# Changes to an antibody Fv directed at a Perkinsus solute-binding protein

The target is an extracellular solute-binding protein from Perkinsus, or possibly one domain of it: MLVCPSIFHLARGRFGVMSQRSVGCCPAGTQVIYEVNVKCKDDETAKRFFGWLVNQGHVAEVMKNEGFSSAEVLMDAEDPLKLVARYVVDSMDDLEAYSSGPGVVLKKAGIEKFGDSFTATRRVLRSAHTVFK

The starting Fv, with heavy (HC) and light (LC) chains each numbered sequentially: VH: EVQLVESGGGLVQPGGSLKLSCAASGFTFSDYSMNWVRQAPGKGLEWVARIVVVLGVYDTYYADSVKDRFTISRDDSKNTAYLQMNNLKTEDTAVYYCARNFVPYAGSIAYWGQGTLVTVSS VL: QTVVTQEPSLTVSPGGTVTLTCGSSTGAVTENNMANWVQQKPGQAPRGLIGSTNIRFSGTPARFSGSLLGGKAALTLSGVQPEDEAEYYCLLRIKNTRVFGGGTKLTVL

The two are predicted to dock like this:
Amino acid sequence: MLVCPSIFHLARGRFGVMSQRSVGCCPAGTQVIYEVNVKCKDDETAKRFFGWLVNQGHVAEVMKNEGFSSAEVLMDAEDPLKLVARYVVDSMDDLEAYSSGPGVVLKKAGIEKFGDSFTATRRVLRSAHTVFK
Amino acid sequence: EVQLVESGGGLVQPGGSLKLSCAASGFTFSDYSMNWVRQAPGKGLEWVARIVVVLGVYDTYYADSVKDRFTISRDDSKNTAYLQMNNLKTEDTAVYYCARNFVPYAGSIAYWGQGTLVTVSS
Amino acid sequence: QTVVTQEPSLTVSPGGTVTLTCGSSTGAVTENNMANWVQQKPGQAPRGLIGSTNIRFSGTPARFSGSLLGGKAALTLSGVQPEDEAEYYCLLRIKNTRVFGGGTKLTVL
């Protein structure tokens, strides 16, 4: 029986960060969610950025990396200047490998194409449990 | 200057336990994945464990030879990585190195400590 | 269980060129294996040289280069110096693990 003990300090930045134990709770190699949150300067940039992500194949290029299993391009329901590229990655090891080489190249390509007309922030989430109807 | 200093090695009997420490300085410790690598006397290098960090999220990976006996961990407030070794065997006798990745979020091992000797003998 | 294979030993003259190889029992070595080369001189701690196949670390002399060659990772030393006499280990990423080769003892004569 897999039991997740009460762990008070999940992967929080500075305070009390400890590695997660894999005993009966969150097995090693658990899928992760990698989110790239984009804020564009103006509406024209947002349209061009969406086109670059989807129509010009940027997300498809990211998906060629080993361990990337699915992706979504999301548009914020209230702010038309905000986009999200959301990837499901099979493991933290796969995400680290992407980040050390291919991710650098692909991030640079976006900066070259759009300059200072957007900002991006990134976060990683663990896929701890999924429920379907 | 990147510095990694291992400690906690020593003589222990088979079935015993030992906890190694790796004190780090000269870089932002919380941004880097850390590894333990060992070298038995007169032998080659063997990767033991890694604790992966991407954007503040952690995960751990182990060699099959040590899985379920060894636990890698870190305390970012102390700039220290650890290797808890349980149920030690004579085959675990080695110099244990801690090692850091080259750049944040990269998987390649670049910087090494000087090592600490663990001897498992009756 | 994946075995990573390196030449046990190689000899090269000072100023010469030598290529060390690193193969995997599970198939061709690719960029995804992120080949990582490590030097160790007798009585010393290991020193990283190259990662991600061909990226030289800070302080790695330019005479060291990494590549993929014939389905293996390769470390090429051009213009070998006497101080390059050492053991050279290859480390490959294989799924969620890392596996060292047995090491190549390079003799400079």
């Amino acid at each position: 029986m897999l039991v997740c003990p009460s762990i008070f300090h999940l992967a929080r930045g500075r305070f009390g960060v400890m590695s997660q134990r894999s005993v009966g709770c969150c097995p090693a190699g658990t899928q992760v969610i990698y989110e790239v949150n984009v804020k564009c300067k103006d509406d024209e940039t947002a349209k061009r950025f969406f086109g670059w992500l989807v129509n010009q194949g940027h997300v498809a290029e990211v998906m060629k990396n080993e361990g990337f299993s699915s992706a979504e391009v999301l548009m914020d329901a209230e702010d038309p200047l905000k986009l999200v590229a959301r990837y499901v990655v099979d493991s933290m090891d796969d995400l680290e490998a992407y980040s050390s080489g291919p991710g650098v190249v692909l991030k640079k390509a976006g900066i070259e194409k759009f300059g200072d007309s957007f900002t991006a922030t990134r976060r990683v989430l663990r896929s701890a449990h999924t429920v379907f109807k | 200057e990147v510095q990694l200093v291992e400690s906690g090695g020593g003589l222990v009997q088979p079935g015993g336990s030992l906890k190694l420490s790796c004190a780090a300085s000269g870089f932002t410790f919380s941004d880097y994945s850390m590894n333990w690598v060992r070298q038995a006397p007169g032998k080659g290098l063997e990767w033991v464990a890694r604790i992966v960090v991407v954007l503040g999220v952690y995960d751990t990976y182990y060699a099959d030879s040590v899985k379920d006996r060894f636990t890698i961990s870190r305390d970012d407030s102390k700039n220290t990585a650890y290797l808890q070794m349980n149920n030690l065997k004579t085959e675990d006798t080695a110099v244990y190195y801690c090692a850091r990745n080259f750049v944040p979020y990269a998987g390649s091992i670049a910087y090494w400590g000087q090592g600490t000797l663990v001897t498992v003998s009756s | 269980q994946t075995v990573v294979t390196q030449e046990p030993s190689l000899t090269v003259s000072p100023g010469g060129t030598v290529t060390l190889t690193c193969g995997s029992s599970t198939g061709a070595v690719t960029e995804n294996n992120m080949a990582n080369w490590v030097q160790q001189k007798p009585g010393q701690a290991p020193r990283g040289l190259i990662g991600s196949t061909n990226i030289r670390f800070s302080g790695t002399p330019a005479r060291f280069s990494g590549s993929l060659l014939g389905g293996k990772a390769a470390l090429t030393l051009s213009g070998v110096q006497p101080e390059d006499e050492a053991e050279y280990y290859c480390l490959l990423r294989i799924k969620n693990t890392r596996v060292f080769g047995g090491g190549t003892k390079l003799t400079v004569l």

Every structure and binding effect described here is predicted by computation rather than measured.

Step 1. HC Val103Asn replaces a CDR-H3 valine that has no steady contact with the target. Predicted binding is improved, and the variant becomes the incumbent, the design on which further changes are made. The asparagine finds no steady partner either, but the backbone of HC Gly107 gains a hydrogen bond to target Ser100. The benefit may therefore be indirect, arising from the shape of the loop.

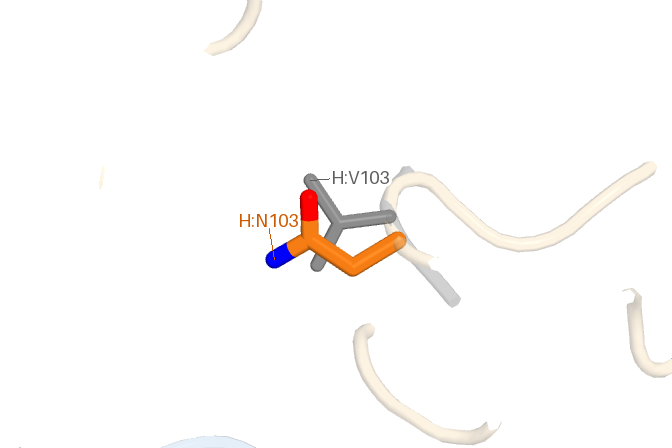
HC Val103Asn is shown with the old side chain gray and the new one orange; target residues, blue in the close-ups, are too distant to appear here. Throughout, dashed lines are the polar contacts of just the one model drawn; the description keeps to bonds found in a majority of the models.

Step 2. HC Ser33Asn + HC Arg50Lys + LC Arg98His alters three partners of an acidic target helix. HC Ser33 hydrogen-bonds to target Glu96, both arginines form salt bridges with target Asp93, and HC Arg50 also pairs with Glu96. Predicted affinity falls sharply, and the incumbent stays. No reliable binding orientation emerges. Histidine is shorter than arginine and mostly uncharged, so the acids may be poorly compensated, although no single change can be blamed.

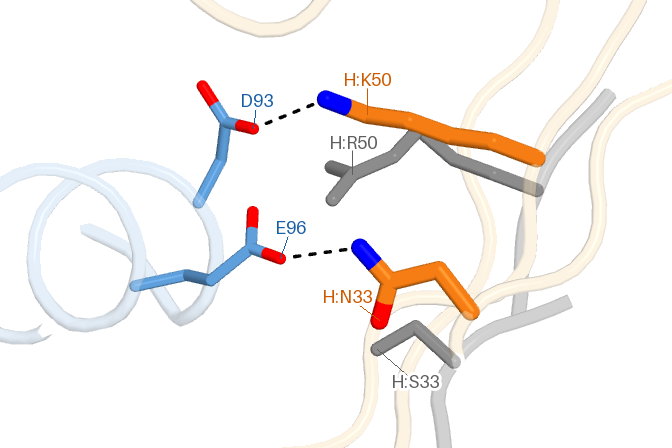
HC Arg50Lys and HC Ser33Asn are shown with target Asp93 and Glu96.

Step 3. HC Pro104Ala + HC Tyr105Phe + HC Ile109Thr reworks CDR-H3, where the tyrosine grazes target Glu96 and Ser99 and the other two lack steady contacts. The modelled interface improves greatly, making this the new incumbent. In a shifted pose, HC Phe105 rests against target Val104, HC Ala104 brushes target Gly101, and HC Thr109 remains unengaged. HC Asn103 now hydrogen-bonds to target Ser100 and the Glu96 backbone, while several contacts, including the HC Gly107 bond, disappear. Removing proline may let the loop settle against the helix, but the credit belongs to the group.

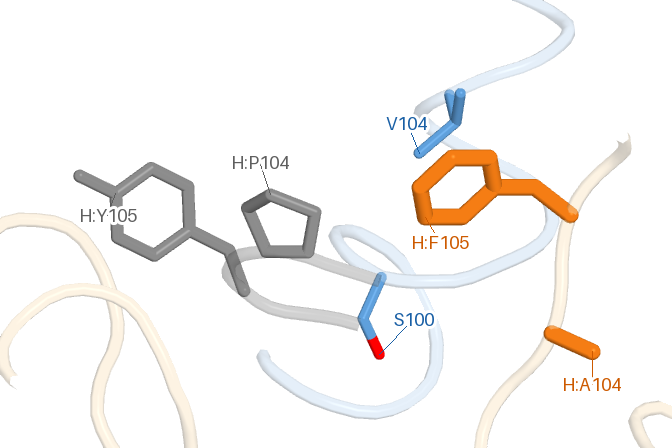
HC Tyr105Phe and HC Pro104Ala appear with target Ser100 and Val104, the old binder laid onto the new pose.

Step 4. The changes are HC Val57Leu + HC Asn103Asp + LC Asn96Tyr. The valine touches target Met92 and Val124, HC Asn103 hydrogen-bonds to target Glu96 and Ser100, and LC Asn96 to target Ser91. The variant is expected to be a much weaker binder and is dropped. Leucine keeps the valine's contacts and tyrosine lies against target Ala28 and Ser91, but HC Phe105 leaves target Val104. Aspartate retains the Ser100 bond while placing a negative charge beside Glu96, a plausible source of the penalty.

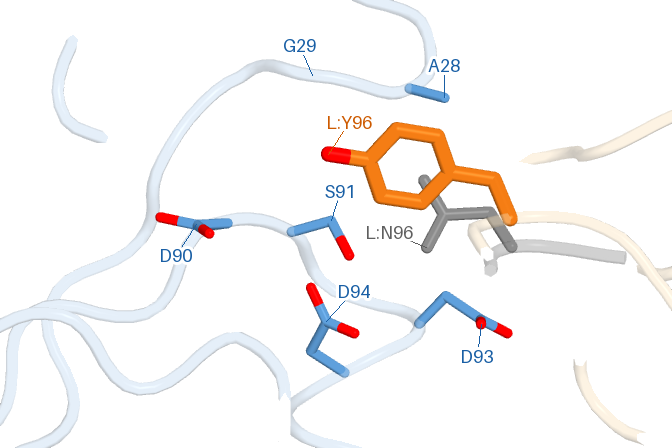
LC Asn96Tyr is shown near target Ala28, Ser91 and Asp93.

Step 5. HC Val57Glu puts a charge where valine lies against target Met92 and Val124. Predicted binding is reduced, so valine stays. The glutamate keeps the Met92 contact and forms a salt bridge with target Arg126, but loses Val124. The new ion pair apparently does not repay the lost nonpolar contact and the cost of stripping water from a carboxylate.

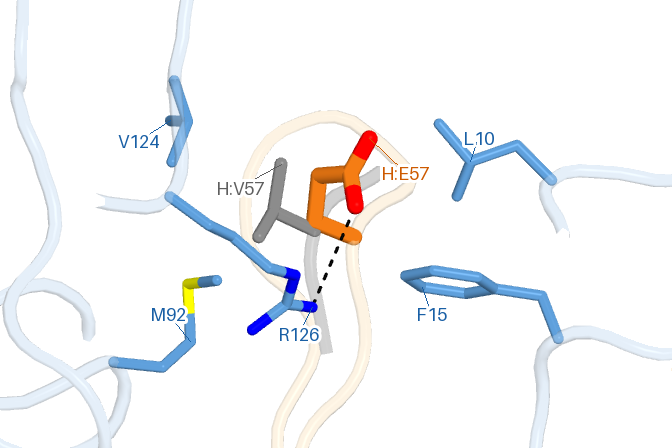
HC Val57Glu appears among target Met92, Val124 and Arg126.

Step 6. HC Asp59Leu replaces a CDR-H2 aspartate that sits against target Met92. By the model, the variant is far less likely to bind, and it is discarded. It cannot be placed on the target with confidence, so contacts offer no explanation. Leucine might seem a natural neighbour for methionine, but the aspartate's charge or smaller size may matter more here.

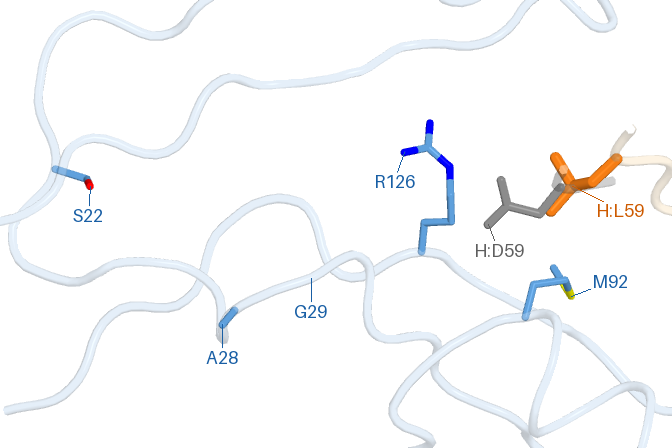
HC Asp59Leu is shown with target Ala28, Met92 and Arg126.

Step 7. HC Tyr58Asn changes a CDR-H2 residue whose backbone hydrogen-bonds to target Arg126. Predicted affinity falls, and tyrosine is retained. The backbone bond survives, but neighbouring HC Val57 loses touch with target Val124. Asparagine may favor a different local conformation that moves its neighbour.

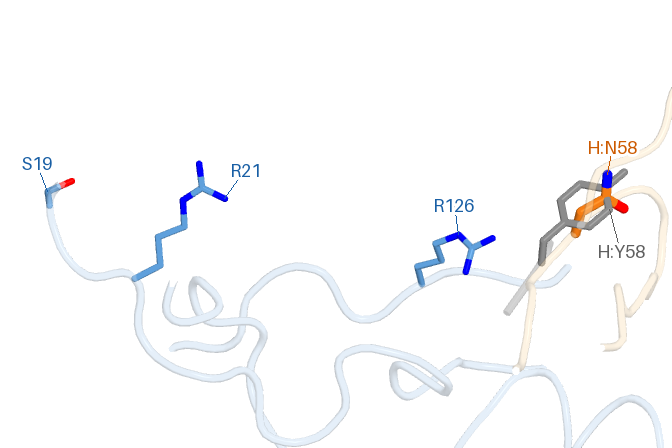
HC Tyr58Asn appears beside target Ser19, Arg21 and Arg126.

Step 8. HC Arg50Met + HC Tyr58Ala + LC Asn96Phe replaces the arginine paired with target Asp93 and Glu96, the tyrosine backbone-bonded to target Arg126, and the asparagine bonded to target Ser91. Predicted binding is essentially unchanged, and the incumbent stands. The pose shifts: methionine only grazes Asp93, alanine keeps the backbone bond, and phenylalanine contacts Ser91 and Asp93, bonding to the latter through its backbone. HC Asn103 loses its bond to the Glu96 backbone, while LC Arg93 gains a salt bridge with Asp93. The LC gains may offset the HC losses.

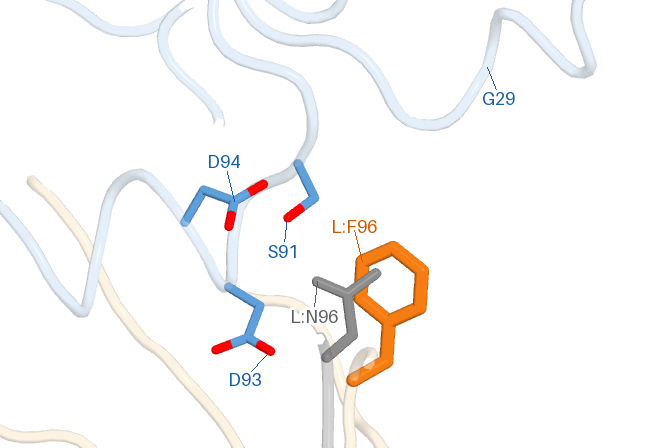
LC Asn96Phe is shown with target Ser91, Asp93 and Asp94.

Step 9. HC Tyr58Ile puts a branched aliphatic side chain on the residue whose backbone meets target Arg126. Predicted affinity holds about level, and the change is not adopted. Isoleucine preserves the same hydrogen bond. Because that bond uses the main chain, the aromatic ring is probably dispensable, although step 7 shows that not every substitute serves.

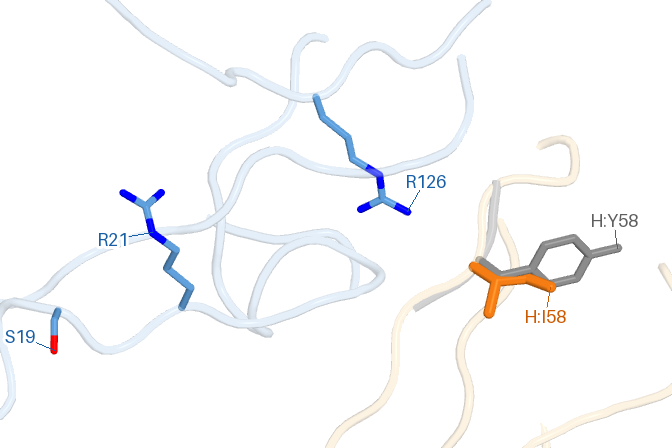
HC Tyr58Ile appears beside target Ser19, Arg21 and Arg126.

Step 10. The changes are HC Leu55Tyr + HC Ala104Leu + LC Arg93Ser. The leucine lies along target strand residues Arg122, Arg123 and Val124, and the alanine brushes target Gly101. LC Arg93 pairs with target Asp94, touches Ala97 and hydrogen-bonds to the Glu66 backbone. The modelled interface deteriorates severely, leaving the incumbent in place. In a shifted pose, tyrosine contacts target Tyr34, Arg122 and Val124, HC Leu104 reaches target Val104, and serine merely skims target Asp93. Losing the arginine's contacts, along with the bonds from HC Asn103 to target Ser100 and the Glu96 backbone, probably outweighs the added packing.

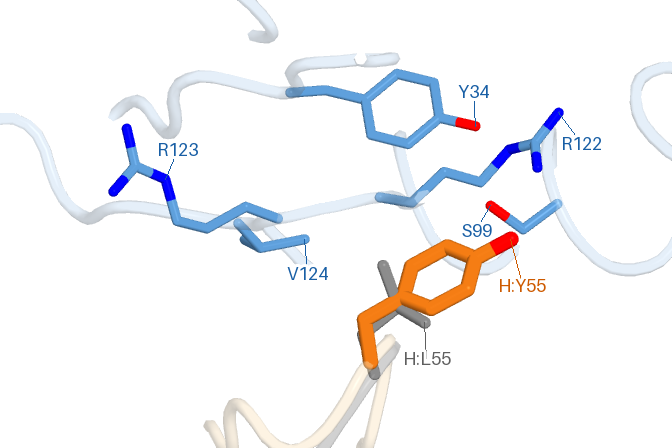
HC Leu55Tyr is shown with target Tyr34, Arg122, Arg123 and Val124.

Step 11. HC Tyr58Ile + HC Asn101Asp + HC Phe105Tyr alters the backbone partner of target Arg126, an asparagine grazing target Glu96 and Ser100, and the ring resting on target Val104. Predicted binding is greatly reduced, and none of the changes is kept. Isoleucine adds contacts with target Arg21, Ser22 and Val23, tyrosine touches target Gly101 instead of Val104, and aspartate sits close to the like-charged Glu96. HC Arg50 loses target Asp93, and HC Asn103 loses the Glu96 backbone. Since the isoleucine is neutral alone, charge repulsion and the altered ring contact are the likelier causes.

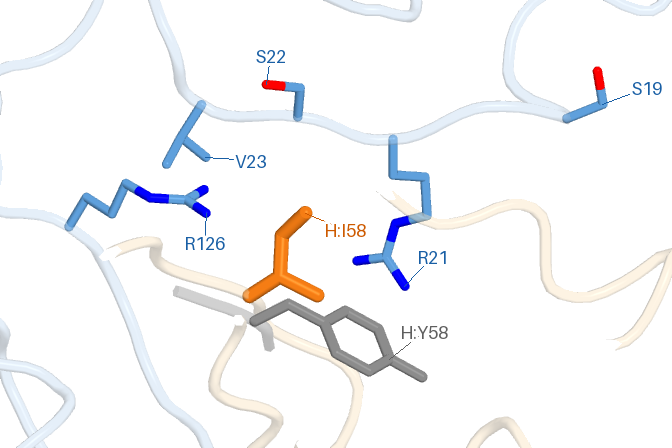
HC Tyr58Ile appears with target Arg21, Ser22, Val23 and Arg126.

Step 12. HC Val54Phe + HC Leu55Gln + LC Arg93Asn involves three well-connected residues. The valine touches target Met92, Leu95 and Glu96, the leucine covers target Arg122 to Val124, and the arginine engages target Glu66, Asp94 and Ala97. A far weaker binder is expected, and the incumbent remains. The model finds no dependable arrangement for the complex. Crowding by phenylalanine, lost nonpolar packing and a missing positive charge could each contribute.

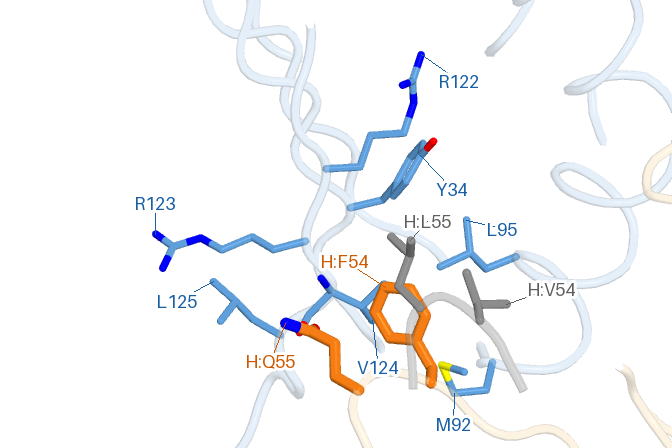
HC Val54Phe and HC Leu55Gln, laid onto the earlier pose, are shown with target Met92, Leu95 and Arg122 to Val124.

Step 13. HC Val57Met + HC Tyr58Thr + HC Asn103Leu replaces the valine on target Met92 and Val124, the backbone partner of target Arg126, and the asparagine bonded to target Glu96 and Ser100. The modelled interface deteriorates, and the variant is set aside. The pose shifts, methionine trades Met92 for Arg126, threonine keeps the backbone bond, and HC Phe105 loses target Val104. Leucine still touches Glu96 and Ser100, but its side chain cannot hydrogen-bond, which may explain part of the decline.

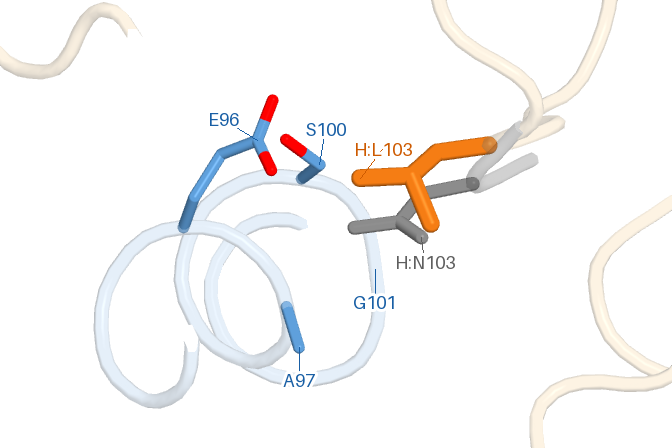
HC Asn103Leu appears with target Glu96, Ala97, Ser100 and Gly101.

Step 14. HC Val54Leu + HC Val57Trp + LC Met34Tyr enlarges three side chains. The two valines together cover target Met92, Leu95, Glu96 and Val124, while the methionine touches target Ala97. Predicted affinity falls steeply, so the incumbent is retained. With no trustworthy pose, new contacts cannot be assigned. One or more of these sites may lack room for the extra bulk.

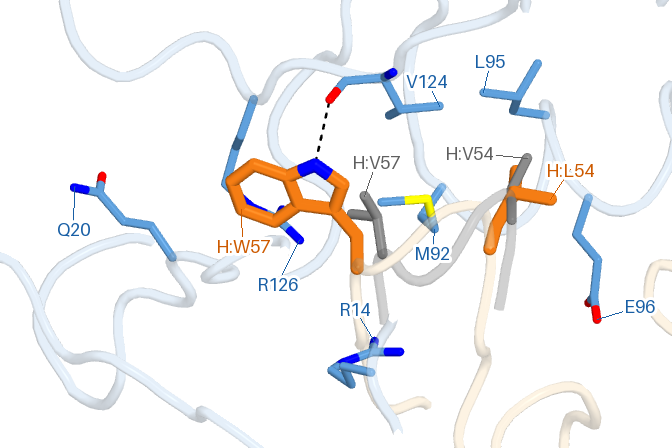
HC Val57Trp and HC Val54Leu are shown with target Met92, Leu95, Glu96 and Val124.

Step 15. HC Val53Ala trims a CDR-H2 valine that only brushes target Glu96. The model makes this variant less likely to bind, and valine stays. Alanine has the same marginal contact, and LC Arg93 even gains a salt bridge with target Asp93, so the contacts do not explain the result. The valine may help support its own loop.

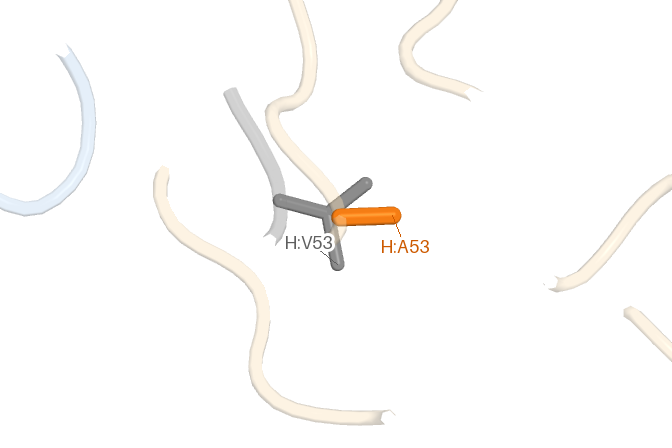
HC Val53Ala is shown with no target residue near enough to draw.

The best design is the incumbent from step 3, carrying HC Val103Asn + HC Pro104Ala + HC Tyr105Phe + HC Ile109Thr. Its predicted binding is greatly improved over the start, and its interface is modelled with moderate confidence.

Its sequence is: VH: EVQLVESGGGLVQPGGSLKLSCAASGFTFSDYSMNWVRQAPGKGLEWVARIVVVLGVYDTYYADSVKDRFTISRDDSKNTAYLQMNNLKTEDTAVYYCARNFNAFAGSTAYWGQGTLVTVSS VL: QTVVTQEPSLTVSPGGTVTLTCGSSTGAVTENNMANWVQQKPGQAPRGLIGSTNIRFSGTPARFSGSLLGGKAALTLSGVQPEDEAEYYCLLRIKNTRVFGGGTKLTVL

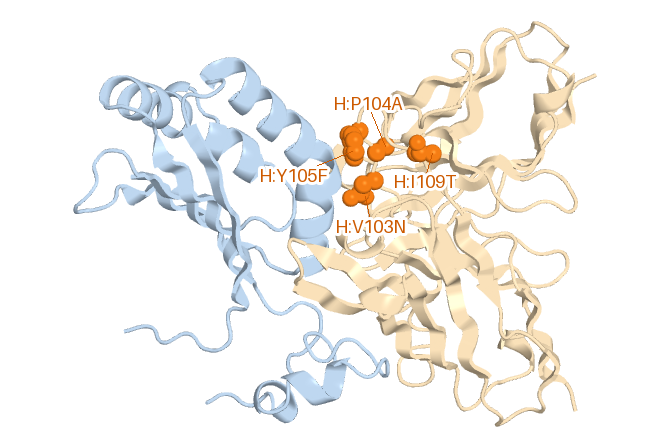
The final complex shows the target in pale blue and the binder in pale orange, with side chains that differ from the start as orange spheres.

The predictions favor a binder that meets the target's acidic helix with positive charges and hydrogen-bond donors. HC Arg50, LC Arg93 and LC Arg98 together cover target Asp93, Asp94 and Glu96, aided by HC Ser33 and HC Tyr61, although HC Arg50 can be replaced in one combination. In CDR-H3, they favor a neutral amide at HC 103 for target Glu96 and Ser100, within a loop carrying Ala104, Phe105 and Thr109, where the phenyl ring reaches target Val104.

In CDR-H2, the favored side chains are aliphatic and of modest size: HC Val52, Val54, Leu55 and Val57 cover the patch around target Met92 and Val124. HC Val53 and Asp59 are best retained despite their sparse contacts. HC 58 acts through its backbone and accepts isoleucine better than asparagine.

The predictions disfavor glutamate at HC 57 and, on the evidence of combined changes, acids near target Glu96, added bulk at HC 54 and 57, and short neutral replacements for LC Arg93.